User: One loop leucine of this target meets the starting nanobody through both its side chain and its backbone. What is the rest of the site like? The target is a bacterial DUF4258 domain-containing protein.

Target: MGEFEFSRHAFKRAVERNISEIEIRAAGAHARIIEDYPDDKYSPSCLLLGFTEQRRPLHLQVSCADSALVKIITLYEPDSNKWIDSSRRR

Starting nanobody: QVQLQESGGGLVQAGGSLRLSCAASGNTDSIFAMGWYRQAPGKEREFVAAIIGRRITKYADSVKGRFTISRDNAKNTVYLQMNSLKPEDTAVYYCASNLYTYWGQGTQVTVSS

The predicted pose of the binder on its target:
């Protein structure tokens, strides 16, 4: 399927953080927007919260792709010291 | 858990306009992106337009300036306003959401010369 794109940064992050494509698809299937970044220097983007099937929380920063719905700009598992319920900044 | 239903297709003369709608139902709180694809007979499905959130949009080069995608926040409905239609716009138009997790059944657009 592969109908989303990765930035070079996001691909490197996925490898470094051991976040698989299966986990990304699961988190993205039912993700919700938790922050908007309309003034991003290179392109407008937003931050999503989703969960893998094992309930691992993931943040996905996304924008539009050239020929697909979604480009993933960066991703990570949210730090519980910085986030309440993985969705609100402390 | 999300269903997508397209509507608004039909027959129109070249130069005319149509407005497609894609209504989402079910667990719609989890929809962050919606978009349109189209497939003409004998051709591969091609990207048309996408919207992420309320206003992050992208268009295929072939429809820029003629098509506009928009989203009604209150109804979880996405629209595709299609102006200056050409015979080559004839296709089945599909709505999709998120990472292509959900697809509609399609709506036929036929543009006669």
């Amino acid at each position: 399927m592969g109908e989303f794109e990765f930035s070079r940064h996001a691909f490197k992050r996925a490898v470094e953080r051991n976040i698989s494509e299966i986990e990304i698809r699961a988190a993205g299937a039912h993700a919700r927007i938790i922050e908007d970044y309309p003034d991003d220097k290179y392109s407008p983007s937003c931050l999503l919260l989703g969960f893998t099937e094992q309930r691992r929380p993931l943040h996905l920063q996304v924008s539009c792709a050239d020929s697909a719905l979604v480009k993933i700009i960066t991703l990570y598992e949210p730090d519980s010291n910085k986030w309440i319920d993985s969705s609100r900044r402390r | 858990q999300v269903q997508l239903q397209e509507s608004g297709g039909g027959l129109v003369q070249a130069g005319g306009s149509l407005r497609l709608s894609c209504a989402a139902s079910g667990n719609t709180d989890s929809i962050f992106a919606m978009g349109w694809y189209r497939q003409a007979p004998g051709k591969e499905r091609e990207f048309v337009a996408a919207i992420i959130g309320r206003r992050i949009t992208k268009y295929a080069d072939s429809v820029k300036g003629r098509f506009t995608i928009s989203r009604d926040n209150a109804k979880n409905t996405v629209y595709l306003q299609m102006n200056s239609l050409k015979p080559e716009d004839t296709a089945v138009y599909y709505c999709a959401s998120n990472l292509y997790t959900y697809w509609g059944q399609g709506t036929q657009v036929t543009v006669s010369s």

Model: The structures and effects here are all predicted by a model, with no binding measurements behind them. Numbering runs sequentially along each chain, not by an antibody scheme. The leucine is target L69, held by binder framework residue Y37. Nearby, CDR1 covers a hydrophobic patch, CDR2 lies along target V62 to D66, and CDR3 reaches target F4, G28 and V70.

User: The first step is K58->P in CDR2. Binder K58 packs against target C64 and A65 and forms a salt bridge with D66. What happens?

Model: Computed binding goes down sharply, and the model finds no reliable placement for the variant. Proline cannot form the salt bridge and also constrains the backbone; either could be responsible. K58 stays.

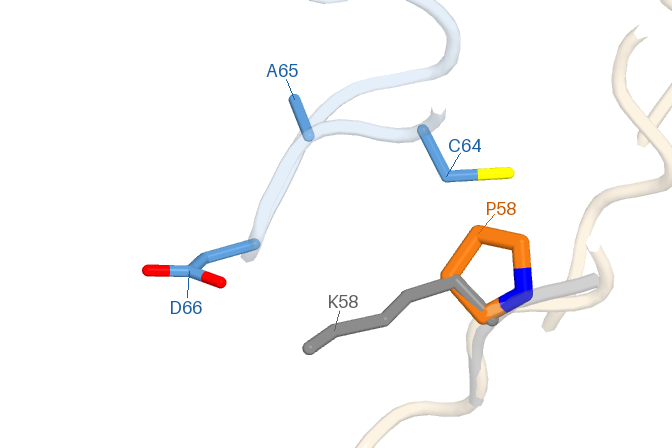
K58->P laid onto the earlier pose near target C64, A65 and D66, with the old side chain gray, the new one orange and target residues blue. Dashes in these pictures mark polar contacts in a single prediction; the description keeps to bonds found in a majority of the models.

User: What about F32->Y in CDR1? Binder F32 sits among target A31, I33, L48, V62 and V70.

Model: It ranks higher and becomes the best design so far. Y32 keeps target A31, I33 and L48, gives up V62 and V70, and now touches G28 and hydrogen-bonds to its backbone. Binder L99 also shifts from target F4, G28 and V70 to H30. The ring probably preserves the core packing while the hydroxyl adds a polar anchor.

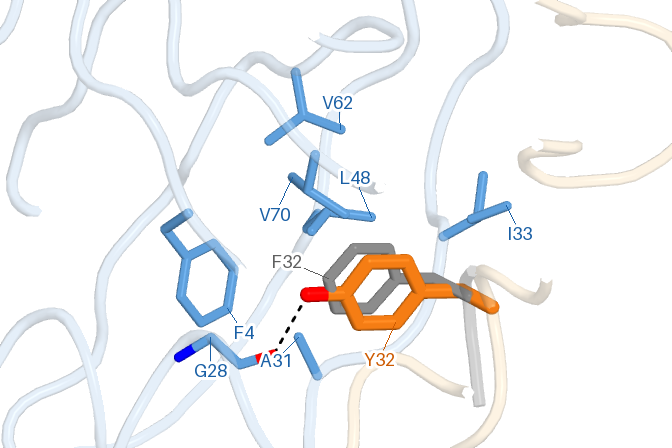
F32->Y among target G28, A31, I33, L48, V62 and V70.

User: With Y32 in place, how does S30->N in CDR1 fare? Binder S30 rests on target H30 and hydrogen-bonds to its backbone.

Model: The mutation is predicted to weaken binding, so it is dropped. N30 keeps both interactions and adds target A31, while contacts elsewhere are traded, including the loss of binder Y37's packing on target L69. These mixed changes offer no clear explanation.

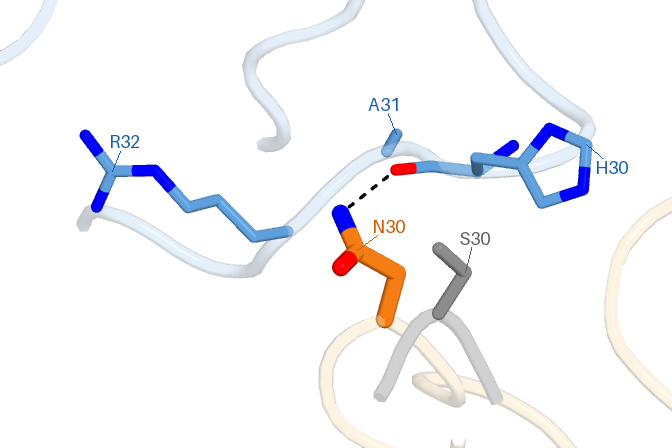
S30->N beside target H30, A31 and R32.

User: Binder A96, at the base of CDR3, only grazes target L69. What does A96->D do?

Model: It ranks lower than the best design so far. D96 is still marginal to L69, while binder F47 loses target S67 and A68, and binder N98 loses its hydrogen bond to the backbone of target A29. A larger, charged group may fit poorly here and displace its neighbours.

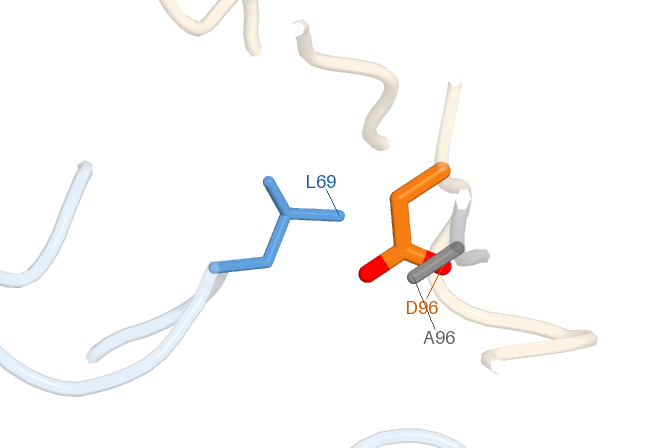
A96->D near target L69.

User: And G53->K in CDR2, where the binder's glycine has only a faint contact with target I33?

Model: The ranking is essentially unchanged, and glycine is kept. K53 packs against I33 and binder F47 picks up target D66, but the added contact brings no predicted benefit.

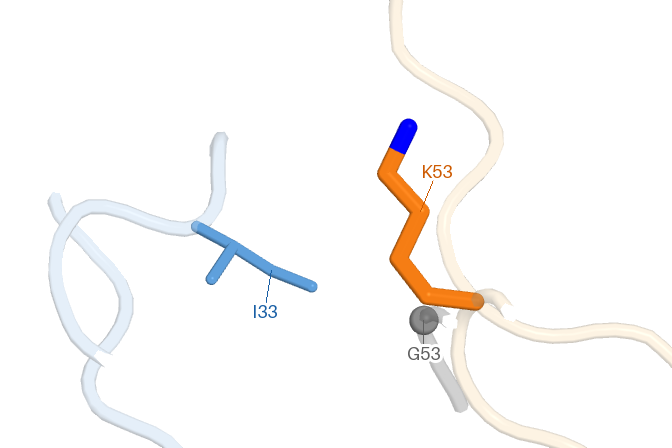
G53->K beside target I33.

User: Binder N98 in CDR3 hydrogen-bonds to the backbone of target A29. How does N98->R compare?

Model: It is expected to reduce affinity and is not carried forward. R98 keeps that bond, but binder F47 comes away from target S67 and A68, and binder A50 from target L69. The longer side chain may shift the binder off that loop.

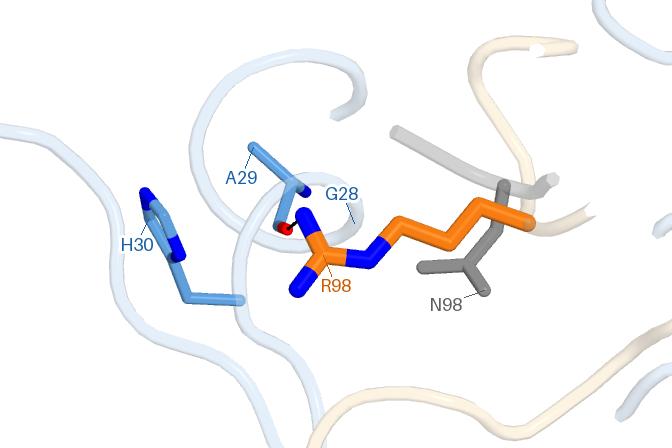
N98->R near target G28, A29 and H30.

User: What about G53->I, replacing the binder glycine that brushes target I33?

Model: This design ranks far lower, so G53 remains. No dependable bound arrangement emerges. Since lysine is tolerated, size alone is an unlikely cause; isoleucine's branching next to the backbone may be harder to accommodate.

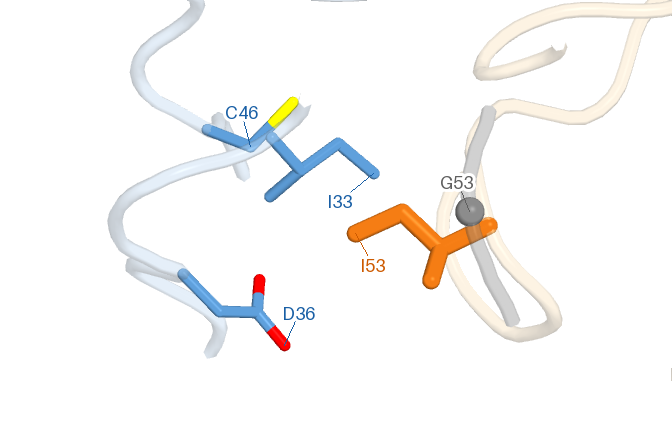
G53->I near target I33, D36 and C46.

User: The next step is Y100->D in CDR3. Binder Y100 lies against target E3. What follows?

Model: Computed binding goes up, and D100 joins Y32 in the best design so far. It touches target G2 and hydrogen-bonds to the backbone of E3. Binder R45 gains target M1, and binder Y37 and F47 engage target L69 further, though binder I56 loses target C46 and binder L99 loses target H30. A short polar residue seems to suit the backbone at the target's N-terminus, despite E3's like charge.

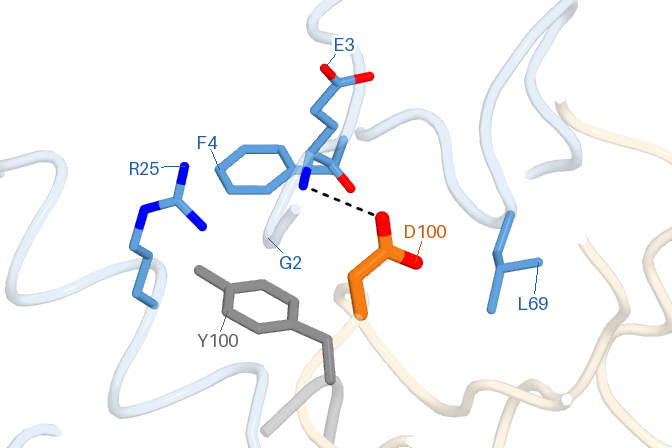
Y100->D near target G2, E3, F4, R25 and L69.

User: Binder S97 in CDR3 is just within reach of target L69. What is the effect of S97->R?

Model: It is predicted to diminish binding greatly, and serine stays. R97 forms a hydrogen bond to the backbone of target A29, but binder T101 loses A29 and binder Y102 loses its hydrogen bond to target H30. The bulky side chain plausibly disturbs how the rest of CDR3 sits.

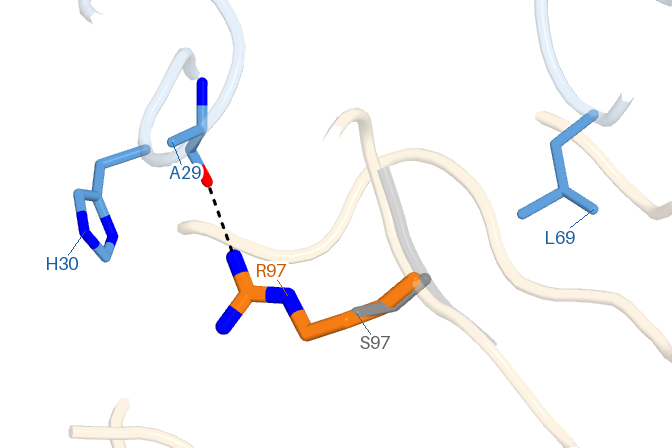
S97->R near target A29, H30 and L69.

User: What about Y32->Q? Binder Y32 packs on target G28, A31, I33 and L48 and hydrogen-bonds to the G28 backbone.

Model: Computed binding falls steeply, and Y32 is retained. The model cannot place this variant with confidence. Glutamine can form hydrogen bonds but lacks the broad ring of phenylalanine and tyrosine, which suggests that the patch needs hydrophobic cover first.

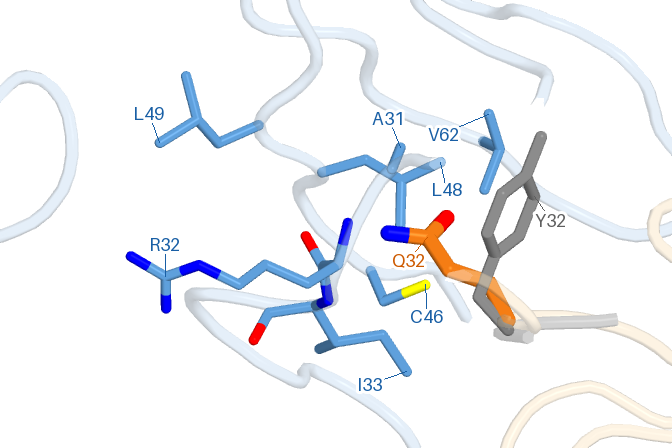
Y32->Q laid onto the earlier pose among target A31, I33, L48 and V62.

User: How does A96->M do, given the binder alanine's slight contact with target L69?

Model: It ranks far below the best design so far. M96 does pack on L69, while binder R45 loses target M1, which hardly explains so large a drop. With both aspartate and methionine disfavored, the position probably has little room beyond alanine.

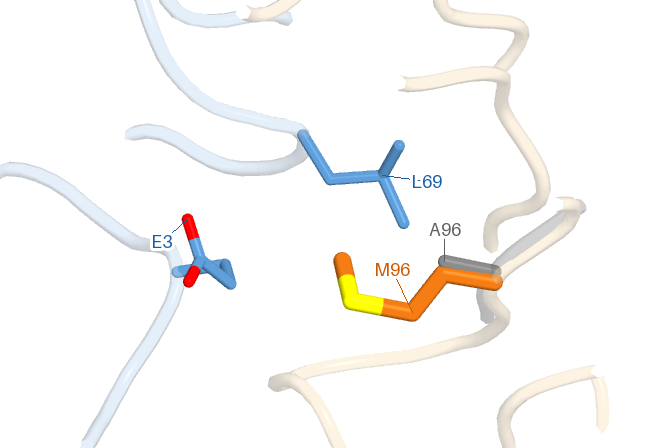
A96->M near target E3 and L69.

User: And G53->L, at the binder glycine skirting target I33?

Model: This is predicted to weaken binding severely and is discarded. The model gives no trustworthy complex. As with isoleucine, a branched hydrophobic side chain appears unsuitable, even beside a hydrophobic target residue.

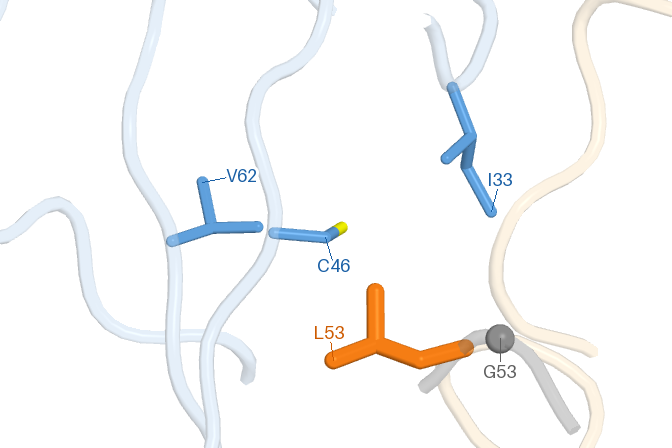
G53->L near target I33, C46 and V62.

User: What does G53->D do at that same light contact with target I33?

Model: It ranks much lower too, leaving G53 in place, and its position on the target is uncertain. Isoleucine, leucine and aspartate all branch near the backbone, whereas lysine is unbranched and flexible. Perhaps only lysine can bend clear of a tight space.

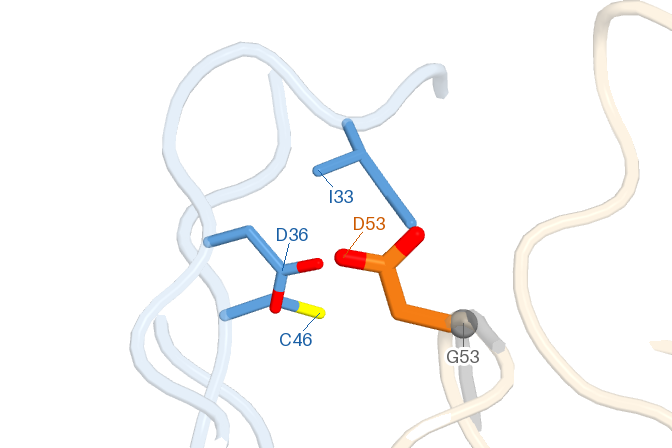
G53->D laid onto the earlier pose near target I33, D36 and C46.

User: Binder I31 in CDR1 makes minimal contact with target A31. What about I31->V?

Model: The mutation is expected to enhance affinity, and V31 joins Y32 and D100 in the best design so far. Valine is just as peripheral to target A31, so the contacts do not explain the gain. The smaller side chain might help CDR1 settle.

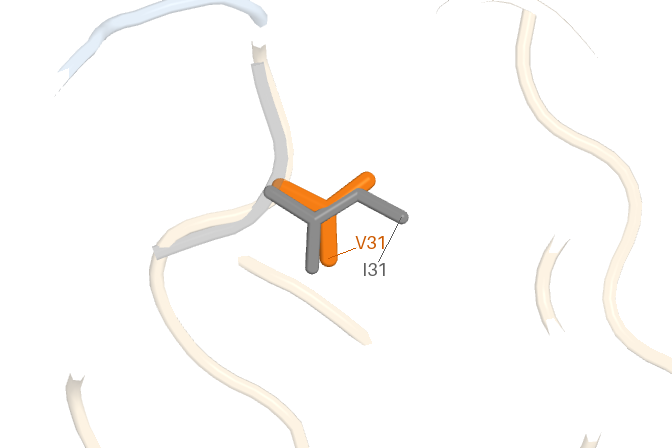
I31->V, with no target residue close enough to be drawn.

User: How does S97->L fare, where the binder serine only skims target L69?

Model: Computed binding goes down a long way, so S97 stays. L97 hardly reaches L69 either. Binder Y37 loses target A68, binder I52 loses target V62, and binder D100 loses its hydrogen bond to the backbone of target E3. Arginine and leucine differ in chemistry but both exceed serine in size, pointing to crowding.

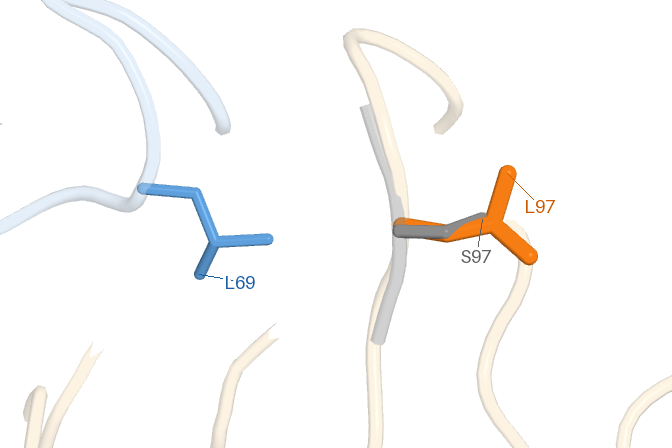
S97->L near target L69.

User: Binder G35, at the end of CDR1, also sits at the fringe of target L69. What does G35->T do?

Model: It is predicted to diminish binding strongly, and glycine is kept. T35 gains no real contact with L69. Binder I56 picks up target C64, and binder K58 hydrogen-bonds to the backbone of target A65 and D66, but binder Y37 loses target A68 and L69, including its hydrogen bond. Threonine may take up space that lets Y37 meet the loop.

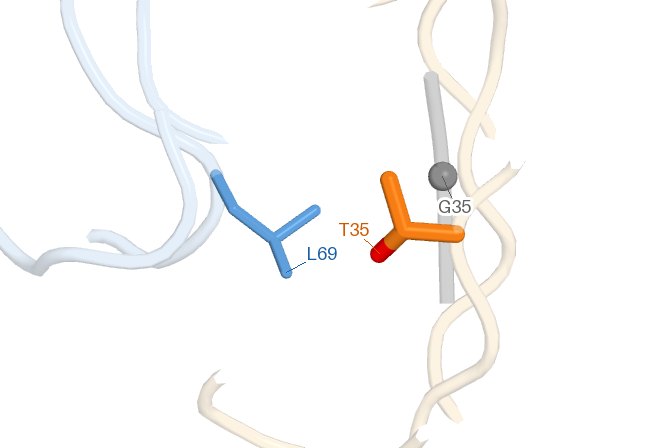
G35->T near target L69.

User: What about S30->N on the present design, where binder S30 simply packs against target H30?

Model: It ranks about level, and serine stays. N30 keeps the packing and adds a hydrogen bond to the H30 backbone. The same mutation ranks lower before D100 and V31 are present, so its effect seems to depend on the surrounding design, but it helps in neither case.

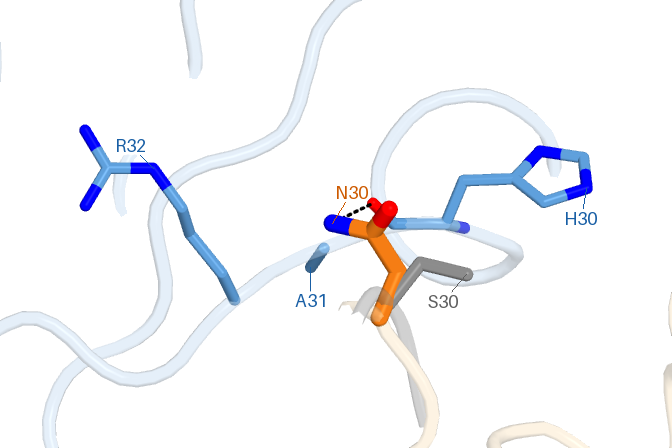
S30->N near target H30, A31 and R32.

User: Which design comes out best overall?

Model: The one carrying F32->Y, Y100->D and I31->V. It ranks far higher than the start, and its interface is predicted with confidence.

Final nanobody: QVQLQESGGGLVQAGGSLRLSCAASGNTDSVYAMGWYRQAPGKEREFVAAIIGRRITKYADSVKGRFTISRDNAKNTVYLQMNSLKPEDTAVYYCASNLDTYWGQGTQVTVSS

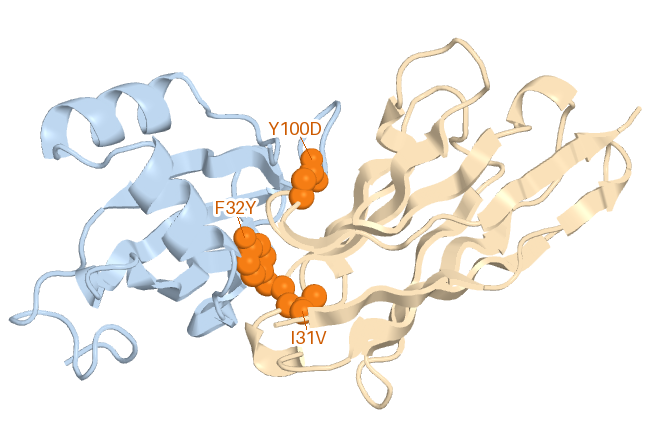
The final complex, with the target pale blue, the binder pale orange and side chains that differ from the start as orange spheres.

User: What does this target want from a binder?

Model: The predictions favor an aromatic ring at binder position 32 over target A31, I33 and L48, preferably tyrosine, which also bonds to the G28 backbone. They favor aspartate over tyrosine at 100, by the target's N-terminus, valine over isoleucine at 31, and keeping lysine at 58 opposite target D66.

In the modelled complex, binder Y37, F47 and A50 surround target L69, binder I52 and I56 cover target V62 to C64 and P44 to S45, and binder L99 meets target F4, G28 and V70. These hydrophobic binder positions are untested. Binder N98, T101 and Y102 hold target A29 and H30.

The predictions also favor keeping binder G35, A96 and S97 small, since each enlargement tried near target L69 ranks lower. They argue against branched side chains at 53, glutamine at 32, proline at 58 and arginine at 98, and give no reason to replace serine at 30. An added contact is not enough by itself: several variants gain one and still rank lower.